Q: What are the two proteins?
A: The target is a molybdopterin-binding protein from Flavobacterium, perhaps only one domain of it: MNTLLGNITEITTEGSLSLVKIKVQDTVLTSIVIDTPETAHYLKTGNSIKILFKETEVILAKKFAGTISVQNKMDCIVNSFEKGTLLCKIILRFGRYTIASVITRTAFDQLGIEENDEITAMIKTNEISLSHD
The starting binder is a nanobody, numbered sequentially along the chain: QVQLQESGGGLVQAGGSLRVSCAASGRTVSSLVVAWFRQAPGKEREFLAAMKPNDSTGYGDSVRGRFTISRDYAKNSVDLQLDGLRPEDTAVYYCAAYDASITGRGLYGFDYWGQGTQVTVSS

Co-folded model of the target and the binder:
């Protein structure tokens, strides 16, 4: 489970759903949650919040050019990796944070991942949860 | 443990209506956040509607104004009324839930899932 700490900068609510923008270092990440400011007091601009997402949901792109629907993009440097027969775990540096991605060995080999590579880490808005503890 | 059972799926003509029901066991629906999703073959799962214990509701854009989520305490269920059905509404309809005391869950961060009920809309 990846954890980042950021500050809520914007909340857009419709019905029981809220789109939340969170600043983490120099990057803005987005999450959509089934909470509103009226029902969950943690949803307040300026609040510090933990951002949670699974290692298996982190998509990696190397030398990416083009457009993609994924909103959350983090510019990372490859720190290290563990190669298994079927799966690889890649440890990434995102500014002061360390995040992990688990991808197939086939995907790892296709990307040609090496230590110190520049990698864009991506995560869908729907796959991010928030924690205020 | 919470178990969810969908029912009410079937075949309906375009323009028709259908009610699908999500019966919960193990917990009262008043303690759960309950949502409906659907998935057509070869497509991503689509969020339709969610209901919180305080009766707050949220709808996906594609179904707003046509689908209505409601709670039935006697059946311990959360139902989705499907009105103005179109052939593109053909899918397996799933319900999902999580403990309402949990906050910050992402749109797809549900703990309990039903097995689904098929809805088929003929032209």
């Amino acid at each position: 489970m990846n954890t980042l700490l950021g500050n809520i900068t914007e909340i857009t609510t419709e019905g029981s759903l809220s789109l939340v923008k969170i600043k983490v270092q120099d990057t803005v990440l987005t999450s959509i949650v089934i909470d509103t400011p009226e029902t969950a007091h943690y949803l307040k601009t300026g609040n510090s919040i933990k951002i949670l997402f699974k290692e298996t949901e982190v998509i990696l792109a190397k030398k990416f050019a083009g457009t993609i629907s994924v909103q959350n993009k983090m510019d990372c440097i490859v720190n290290s990796f563990e190669k298994g027969t079927l799966l690889c775990k890649i440890i990434l540096r995102f500014g002061r944070y360390t995040i992990a991605s688990v991808i197939t060995r086939t995907a790892f080999d296709q990307l040609g991942i090496e230590e110190n590579d520049e990698i864009t880490a991506m995560i869908k808005t729907n796959e991010i949860s928030l924690s205020h503890d | 443990q919470v178990q969810l059972q969908e029912s009410g799926g079937g075949l309906v003509q375009a323009g028709g209506s259908l009610r699908v029901s999500c019966a919960a066991s193990g917990r009262t629906v008043s303690s759960l956040v309950v949502a409906w999703f659907r998935q057509a073959p070869g497509k991503e799962r689509e969020f339709l509607a969610a209901m919180k214990p305080n009766d707050s509701t949220g709808y996906g854009d594609s179904v707003r104004g046509r689908f209505t989520i409601s709670r039935d305490y006697a059946k311990n269920s959360v139902d989705l009324q499907l009105d103005g059905l179109r052939p593109e509404d053909t899918a397996v309809y799933y319900c999902a839930a999580y403990d309402a005391s949990i906050t910050g869950r992402g749109l797809y961060g549900f703990d309990y899932w039903g097995q689904g009920t098929q809805v088929t809309v003929s032209s």

Q: Where does the nanobody sit, and how is binding judged?
A: It covers an oily strand of the target, Ile32 to Ile34, with Leu17 beside it. Around this lie acidic Asp35, Tyr42, Asn126 and the strand Ser129 to Ser131. The binder's CDR3 supplies most contacts, many through its backbone, while Lys52 in CDR2 forms a salt bridge with Asp35. Structures and binding effects alike are modelled in silico, not measured.

Q: The first variant makes one change in the middle of CDR3, Leu107 to Pro. What happens?
A: The modelled interface improves, so Pro107 joins the working design. Leu107 packs on the target's Leu17, Ile32, Ile34 and Asn126, and its backbone bonds to that of Ile32. Pro107 keeps only the packing on Leu17 and Ile34. The pose shifts, though, and binder residues Phe37 and Phe47 now both pack on Ile34. That added aromatic cover probably outweighs the losses, which include Glu44's salt bridge with Lys124.

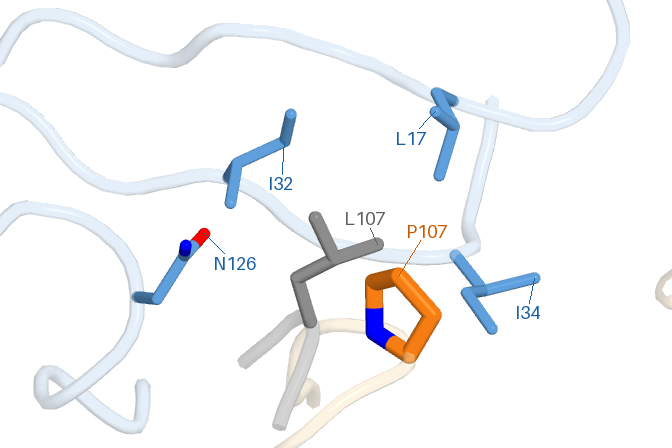
Leu107 to Pro, with the old side chain in gray, the new one in orange and target residues Leu17, Ile32, Ile34 and Asn126 in blue. In every panel, a dashed line is a polar contact in that particular model; the text follows the consensus of the predictions, so the two can differ.

Q: Next come Ser56 to Arg in CDR2, with Thr103 to Leu and Gly109 to Ser in CDR3?
A: Predicted affinity stays about level, and the working design is kept. Ser56 hydrogen-bonds to the backbone of Thr39; Arg56 forms a salt bridge with Asp35 instead. Leu103 still packs on Tyr42, Ser131 and His132 but loses threonine's side-chain bond to the backbone of His132. Ser109 gains hydrogen bonds to Asn126. Gains and losses may roughly cancel.

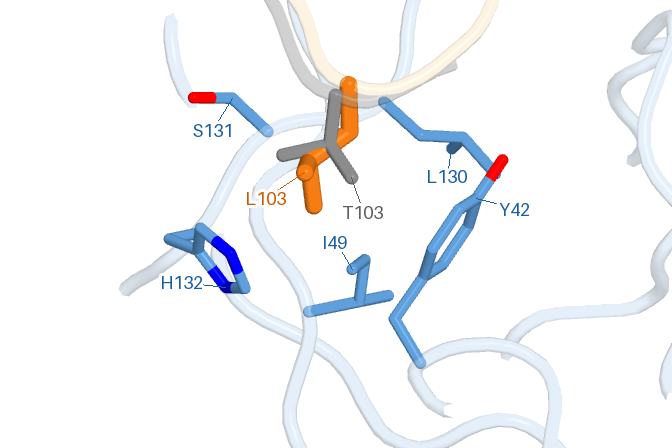
Thr103 to Leu, near target residues Tyr42, Ile49, Leu130, Ser131 and His132.

Q: And Ser56 to Lys and Thr57 to Ile in CDR2, with Ser101 to Pro in CDR3?
A: This variant is expected to reduce affinity, and it is dropped. In the working design, Ser56 bonds to the backbone of Thr39, Thr57 lightly touches Thr39, and the backbone of Ser101 bonds to Ser131. The model can't place the variant reliably, so no new contacts can be read. Proline's rigidity may disturb the backbone at 101, but the three changes can't be separated.

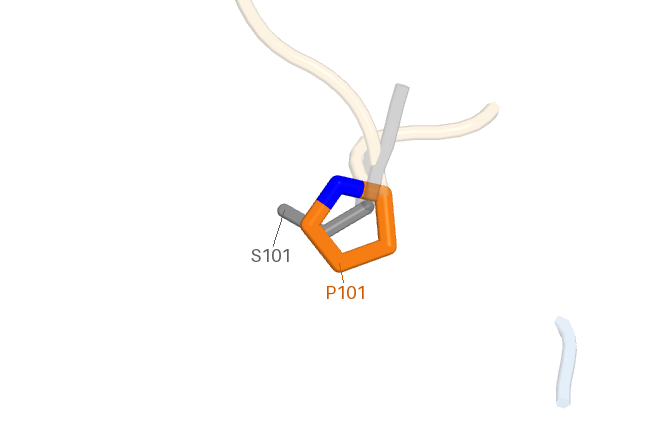
Ser101 to Pro, with no target residue close enough to be drawn.

Q: What of Lys52 to Pro in CDR2, with Gly104 to Met and Arg105 to Gly in CDR3?
A: The modelled interface deteriorates sharply, so the working design stands. Lys52 had its salt bridge with Asp35, Gly104 a backbone pairing with Leu130, and Arg105 a backbone pairing with Ile34 plus a hydrogen bond to Ser129. None can be confirmed in the variant, whose placement is uncertain. One possible cause is methionine's bulk where glycine has no side chain.

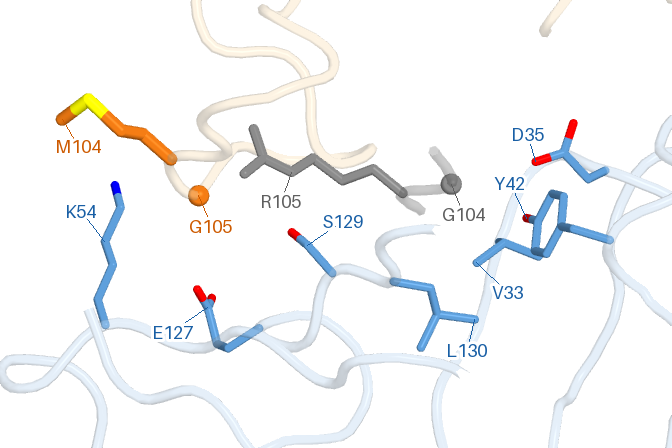
Gly104 to Met and Arg105 to Gly, laid onto the earlier design's pose, near target residues Val33, Asp35, Tyr42, Ser129 and Leu130.

Q: Tyr59 to Thr in CDR2, with Ser101 to Tyr and Gly106 to Glu in CDR3?
A: Predicted affinity falls steeply, and the variant is set aside. Tyr59 only grazes Ser16, but the backbones of Ser101 and Gly106 bond to Ser131 and Ile32. The new pose is too uncertain to interpret. Glutamate may suit position 106 poorly, since it brings bulk and charge close to the oily strand.

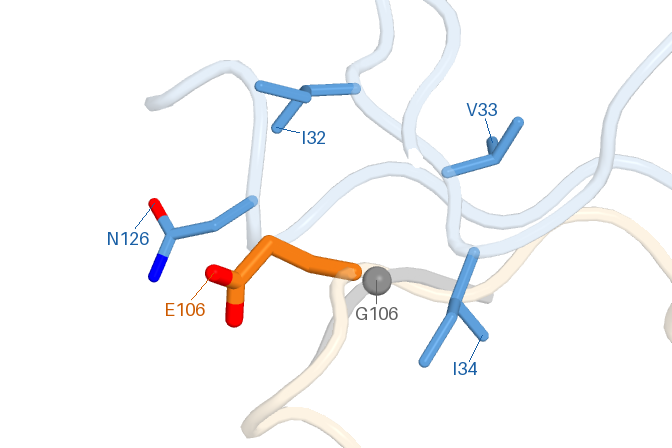
Gly106 to Glu, near target residues Ile32, Val33, Ile34 and Asn126.

Q: Three CDR3 changes together: Gly106 to Asn, Phe110 to Tyr and Asp111 to Glu?
A: A large drop in predicted affinity, so nothing is carried forward. Gly106 pairs with the backbone of Ile32, Phe110 packs on Ile34, and Asp111 lightly touches Lys54. With no trustworthy pose, the fate of these contacts is unknown. A polar side chain at 106, beside the oily strand, is one plausible problem.

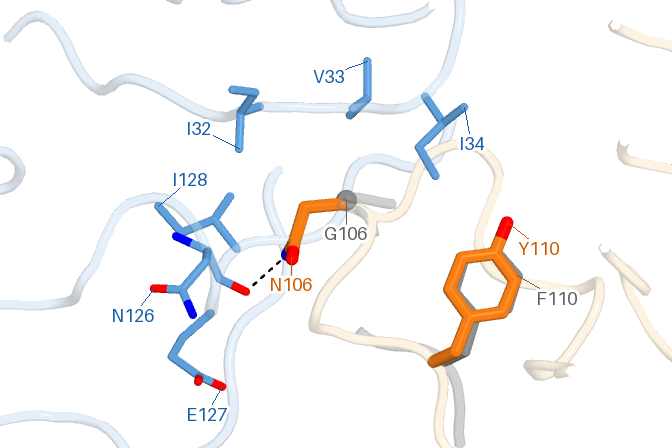
Gly106 to Asn and Phe110 to Tyr, near target residues Ile32, Val33, Ile34 and Asn126.

Q: Tyr59 to Phe in CDR2, with Ile102 to Met and Pro107 to Leu in CDR3?
A: The variant is expected to reduce affinity greatly, and the working design keeps its place. Ile102 packs on Ser129, and Pro107 on Leu17 and Ile34. Restoring Leu107 undoes a change that helped by itself, which may contribute. The other two changes could matter as well, and the model's placement is too unsure to tell.

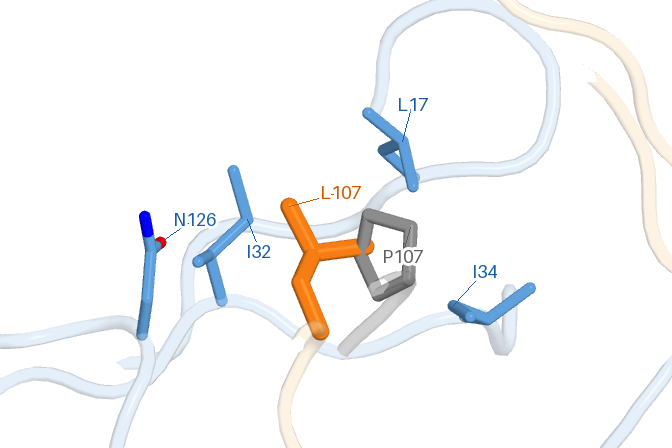
Pro107 to Leu, near target residues Leu17, Ile32, Ile34 and Asn126.

Q: Lys52 to Tyr and Ser56 to Arg in CDR2, with Thr103 to Leu in CDR3?
A: The modelled interface improves, and all three changes enter the working design. Tyr52 gives up lysine's salt bridge but packs on Asp35 and hydrogen-bonds to the backbone of Ile34. Arg56 takes over the salt bridge with Asp35, keeps the bond to the backbone of Thr39 and packs on Ala40. Leu103 holds its packing on Tyr42, Ser131 and His132. Arg56 and Leu103 made no clear difference earlier alongside Ser109, so Tyr52 may matter most, though that comparison isn't clean.

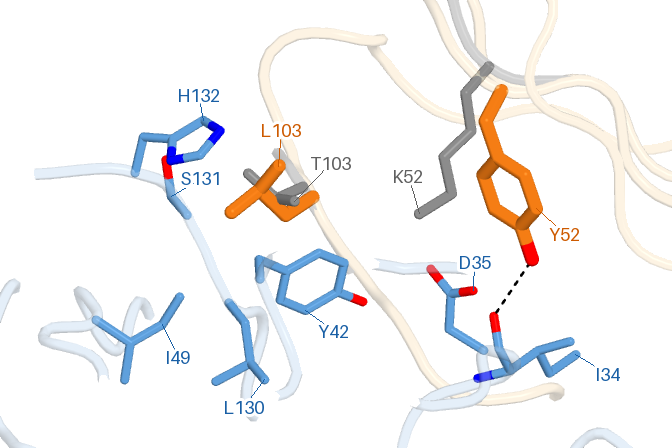
Thr103 to Leu and Lys52 to Tyr, near target residues Ile34, Asp35, Tyr42, Ser131 and His132.

Q: Within CDR3, Ile102 to Thr, Gly104 to Asn and Gly106 to Ser?
A: Predicted affinity falls a long way, and the variant is dropped. Ile102 packs on Ser129, while Gly104 and Gly106 pair through their backbones with Leu130 and Ile32. No reliable pose shows what replaces this. Side chains added at both glycines may crowd a close backbone contact.

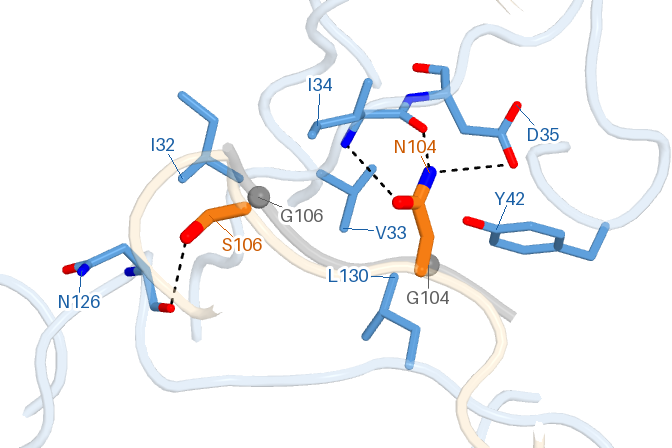
Gly104 to Asn and Gly106 to Ser, near target residues Ile32, Val33, Ile34, Asn126 and Leu130.

Q: Tyr52 to Val in CDR2, with Leu103 to Tyr and Phe110 to Met in CDR3?
A: The interface is predicted to be much weaker, so the working design is unchanged. Tyr52 bonds to the backbone of Ile34 and packs on Asp35, Leu103 packs on Tyr42, Ser131 and His132, and Phe110 packs on Ile34. Valine's side chain cannot hydrogen-bond, a likely loss at 52. The pose is unclear, and the other changes may share the blame.

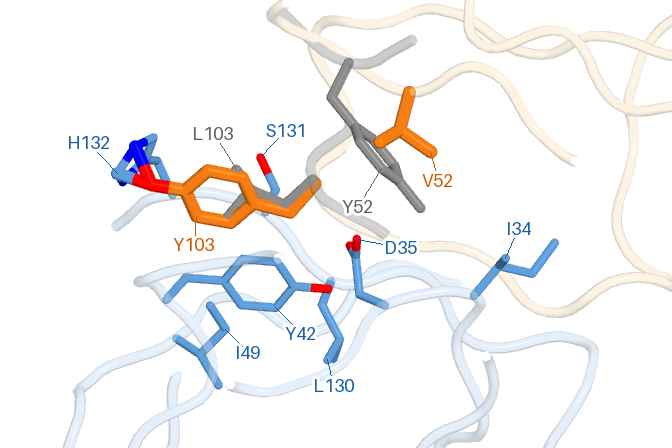
Leu103 to Tyr and Tyr52 to Val, near target residues Ile34, Asp35, Tyr42, Ser131 and His132.

Q: Arg56 to Ile in CDR2, with Ile102 to Val and Leu103 to Thr in CDR3?
A: Affinity is expected to drop heavily, and none of this is kept. Arg56 has the salt bridge with Asp35, Ile102 packs on Ser129, and Leu103 packs on Tyr42, Ser131 and His132. Isoleucine has no charge to offer Asp35, which probably hurts. Thr103 served in earlier designs, so it is not an obvious culprit. The model offers no dependable pose.

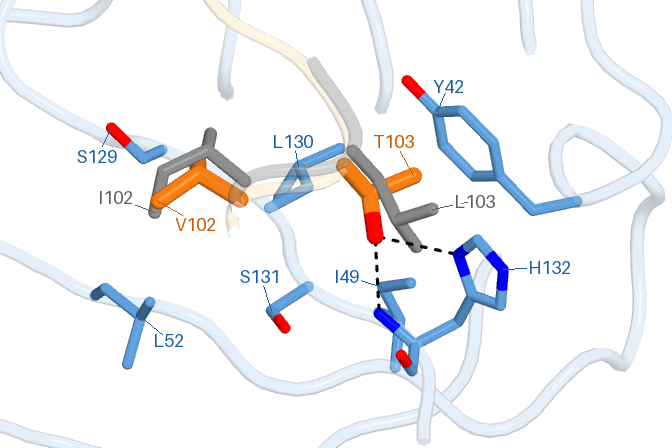
Leu103 to Thr and Ile102 to Val, near target residues Tyr42, Ser129, Leu130, Ser131 and His132.

Q: Three more in CDR3: Ser101 to Arg, Arg105 to Lys and Gly109 to Ser?
A: Predicted affinity rises, and the trio joins the working design. Ser109 adds a hydrogen bond to the backbone of Asn126 and packs on that residue, where Gly109 had no steady contact. Lys105 keeps the backbone pairing with Ile34 but loses arginine's hydrogen bond to Ser129. Arg101 touches Ser131 as lightly as serine did. The new contacts at Asn126 may help, though no change is tested alone.

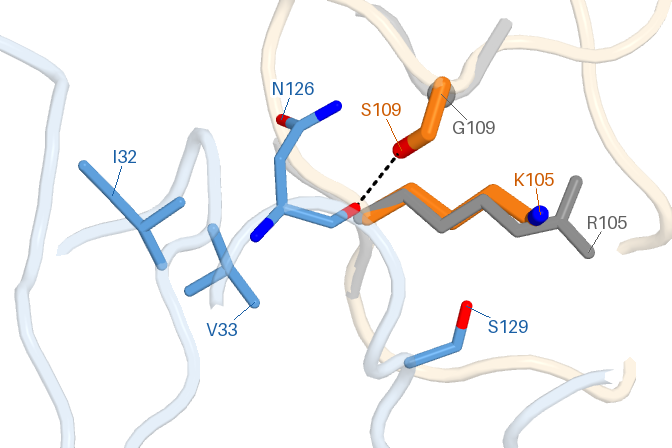
Arg105 to Lys and Gly109 to Ser, near target residues Ile32, Val33, Asn126 and Ser129.

Q: Thr28 to Ser in CDR1, with Tyr108 to Phe and Phe110 to Leu in CDR3?
A: The modelled interface improves again, and these changes are carried forward. Phe108 still packs on Asn126, and its backbone now bonds to that residue. Leu110 barely reaches Ile34, where phenylalanine packed, and residue 28 has no steady contact either way. Gly106 also loses its backbone pairing with Ile32, so the contacts explain the gain only in part.

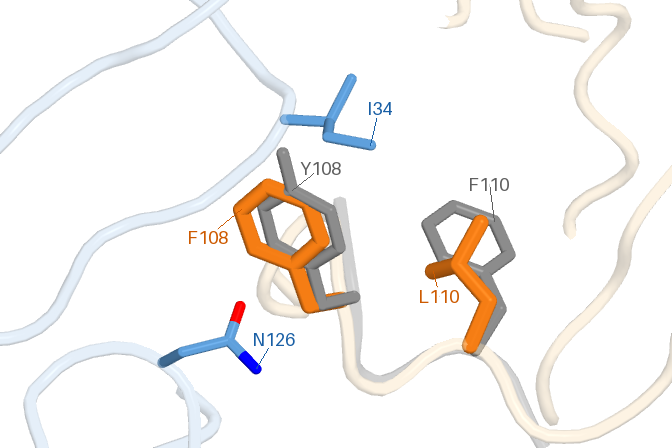
Tyr108 to Phe and Phe110 to Leu, near target residues Ile34 and Asn126.

Q: Arg56 to Gln in CDR2, with Leu103 to Glu and Pro107 to Ser in CDR3?
A: This variant is predicted to bind far less well and is rejected. Arg56 pairs with Asp35 and also contacts Thr39 and Ala40; Leu103 packs on Tyr42, Ser131 and His132; Pro107 packs on Leu17 and Ile34. Glutamine is neutral, so the salt bridge cannot survive, a probable part of the loss. The rest is hidden by an unreliable pose.

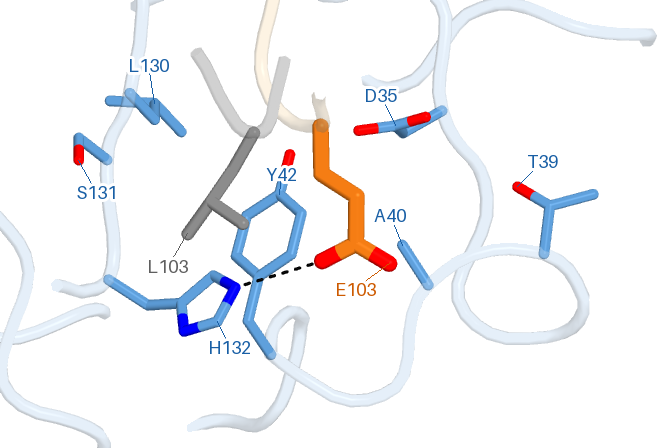
Leu103 to Glu, near target residues Asp35, Tyr42, Leu130, Ser131 and His132.

Q: A single change in CDR2, Tyr52 to Arg?
A: The modelled interface deteriorates badly, and here one change is responsible. Arg52 forms a salt bridge with Asp35, but Tyr52's bond to the backbone of Ile34 goes. Arg56 loses its own salt bridge with Asp35 and its contacts with Thr39. Two positive side chains probably compete for one acid, so the new charge pair replaces more than it adds.

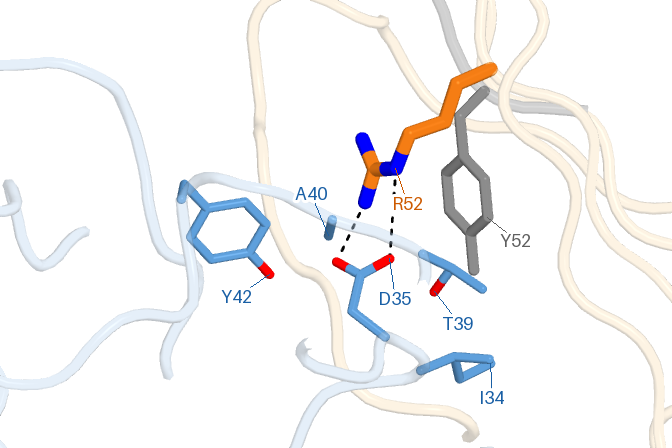
Tyr52 to Arg, near target residues Ile34, Asp35, Thr39, Ala40 and Tyr42.

Q: In CDR3, Tyr98 to Val, Lys105 to Tyr and Phe108 to Ser?
A: Predicted affinity plunges, leaving the working design as it was. Tyr98 has no steady target contact, Lys105 pairs through its backbone with Ile34, and Phe108 both packs on and bonds to Asn126. Serine is too small to replace phenylalanine's packing, a likely weakness. No confident placement is available to test that.

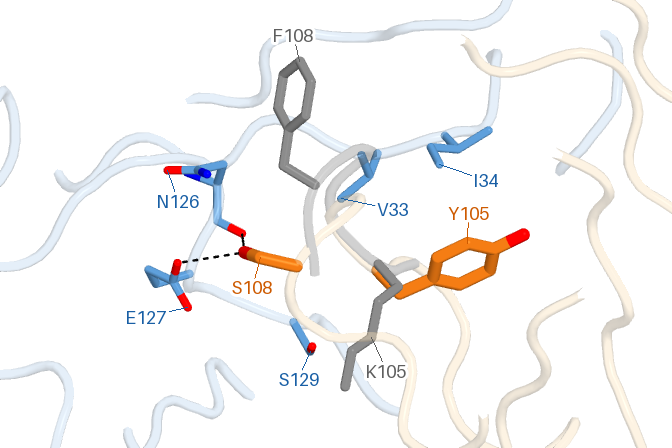
Lys105 to Tyr and Phe108 to Ser, near target residues Val33, Ile34, Asn126 and Ser129.

Q: And Lys105 to Arg, Gly106 to Ala and Ser109 to Ala, also in CDR3?
A: A severe loss of affinity is expected, and the variant is not adopted. Arg105 keeps the backbone pairing with Ile34, and Ala106 even gains one with Ile32. But Ala109 cannot make serine's side-chain bond to the backbone of Asn126, and Phe108 loses both its contacts there. The weakened hold on Asn126 is the likeliest reason, although the changes come together.

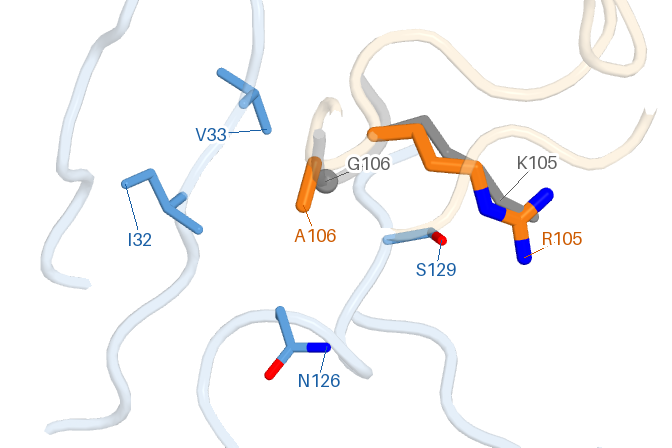
Lys105 to Arg and Gly106 to Ala, near target residues Ile32, Val33, Asn126 and Ser129.

Q: Which design is best overall?
A: The one holding Pro107, then Tyr52, Arg56 and Leu103, then Arg101, Lys105 and Ser109, then Ser28, Phe108 and Leu110. Its interface is predicted to be far better than the starting one, and its pose is confident: QVQLQESGGGLVQAGGSLRVSCAASGRSVSSLVVAWFRQAPGKEREFLAAMYPNDRTGYGDSVRGRFTISRDYAKNSVDLQLDGLRPEDTAVYYCAAYDARILGKGPFSLDYWGQGTQVTVSS

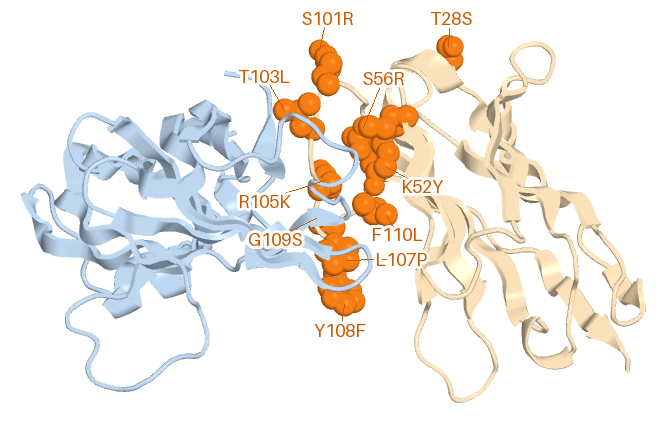
The whole final complex, target in pale blue and binder in pale orange, with side chains that differ from the start as orange spheres.

Q: What does this target want from a binder?
A: The predictions favor oily cover over Leu17 and Ile34, supplied by Phe37, Phe47 and Pro107. Beside it, position 52 favors tyrosine, which can both pack and hydrogen-bond; arginine there is clearly unfavorable once Arg56 is present. Position 56 favors arginine to pair with Asp35, and the variants replacing it with isoleucine or glutamine do badly, though always with other changes.

In CDR3, Leu103 suits the patch of Tyr42, Ser131 and His132, while Phe108 and Ser109 hold Asn126. Position 105 works as arginine or lysine, mainly through its backbone. It seems wise to leave Gly104 and Gly106 without side chains and to keep Ile102, since every variant altering them fares much worse. Those changes were never tested singly, so this remains a caution, not a rule.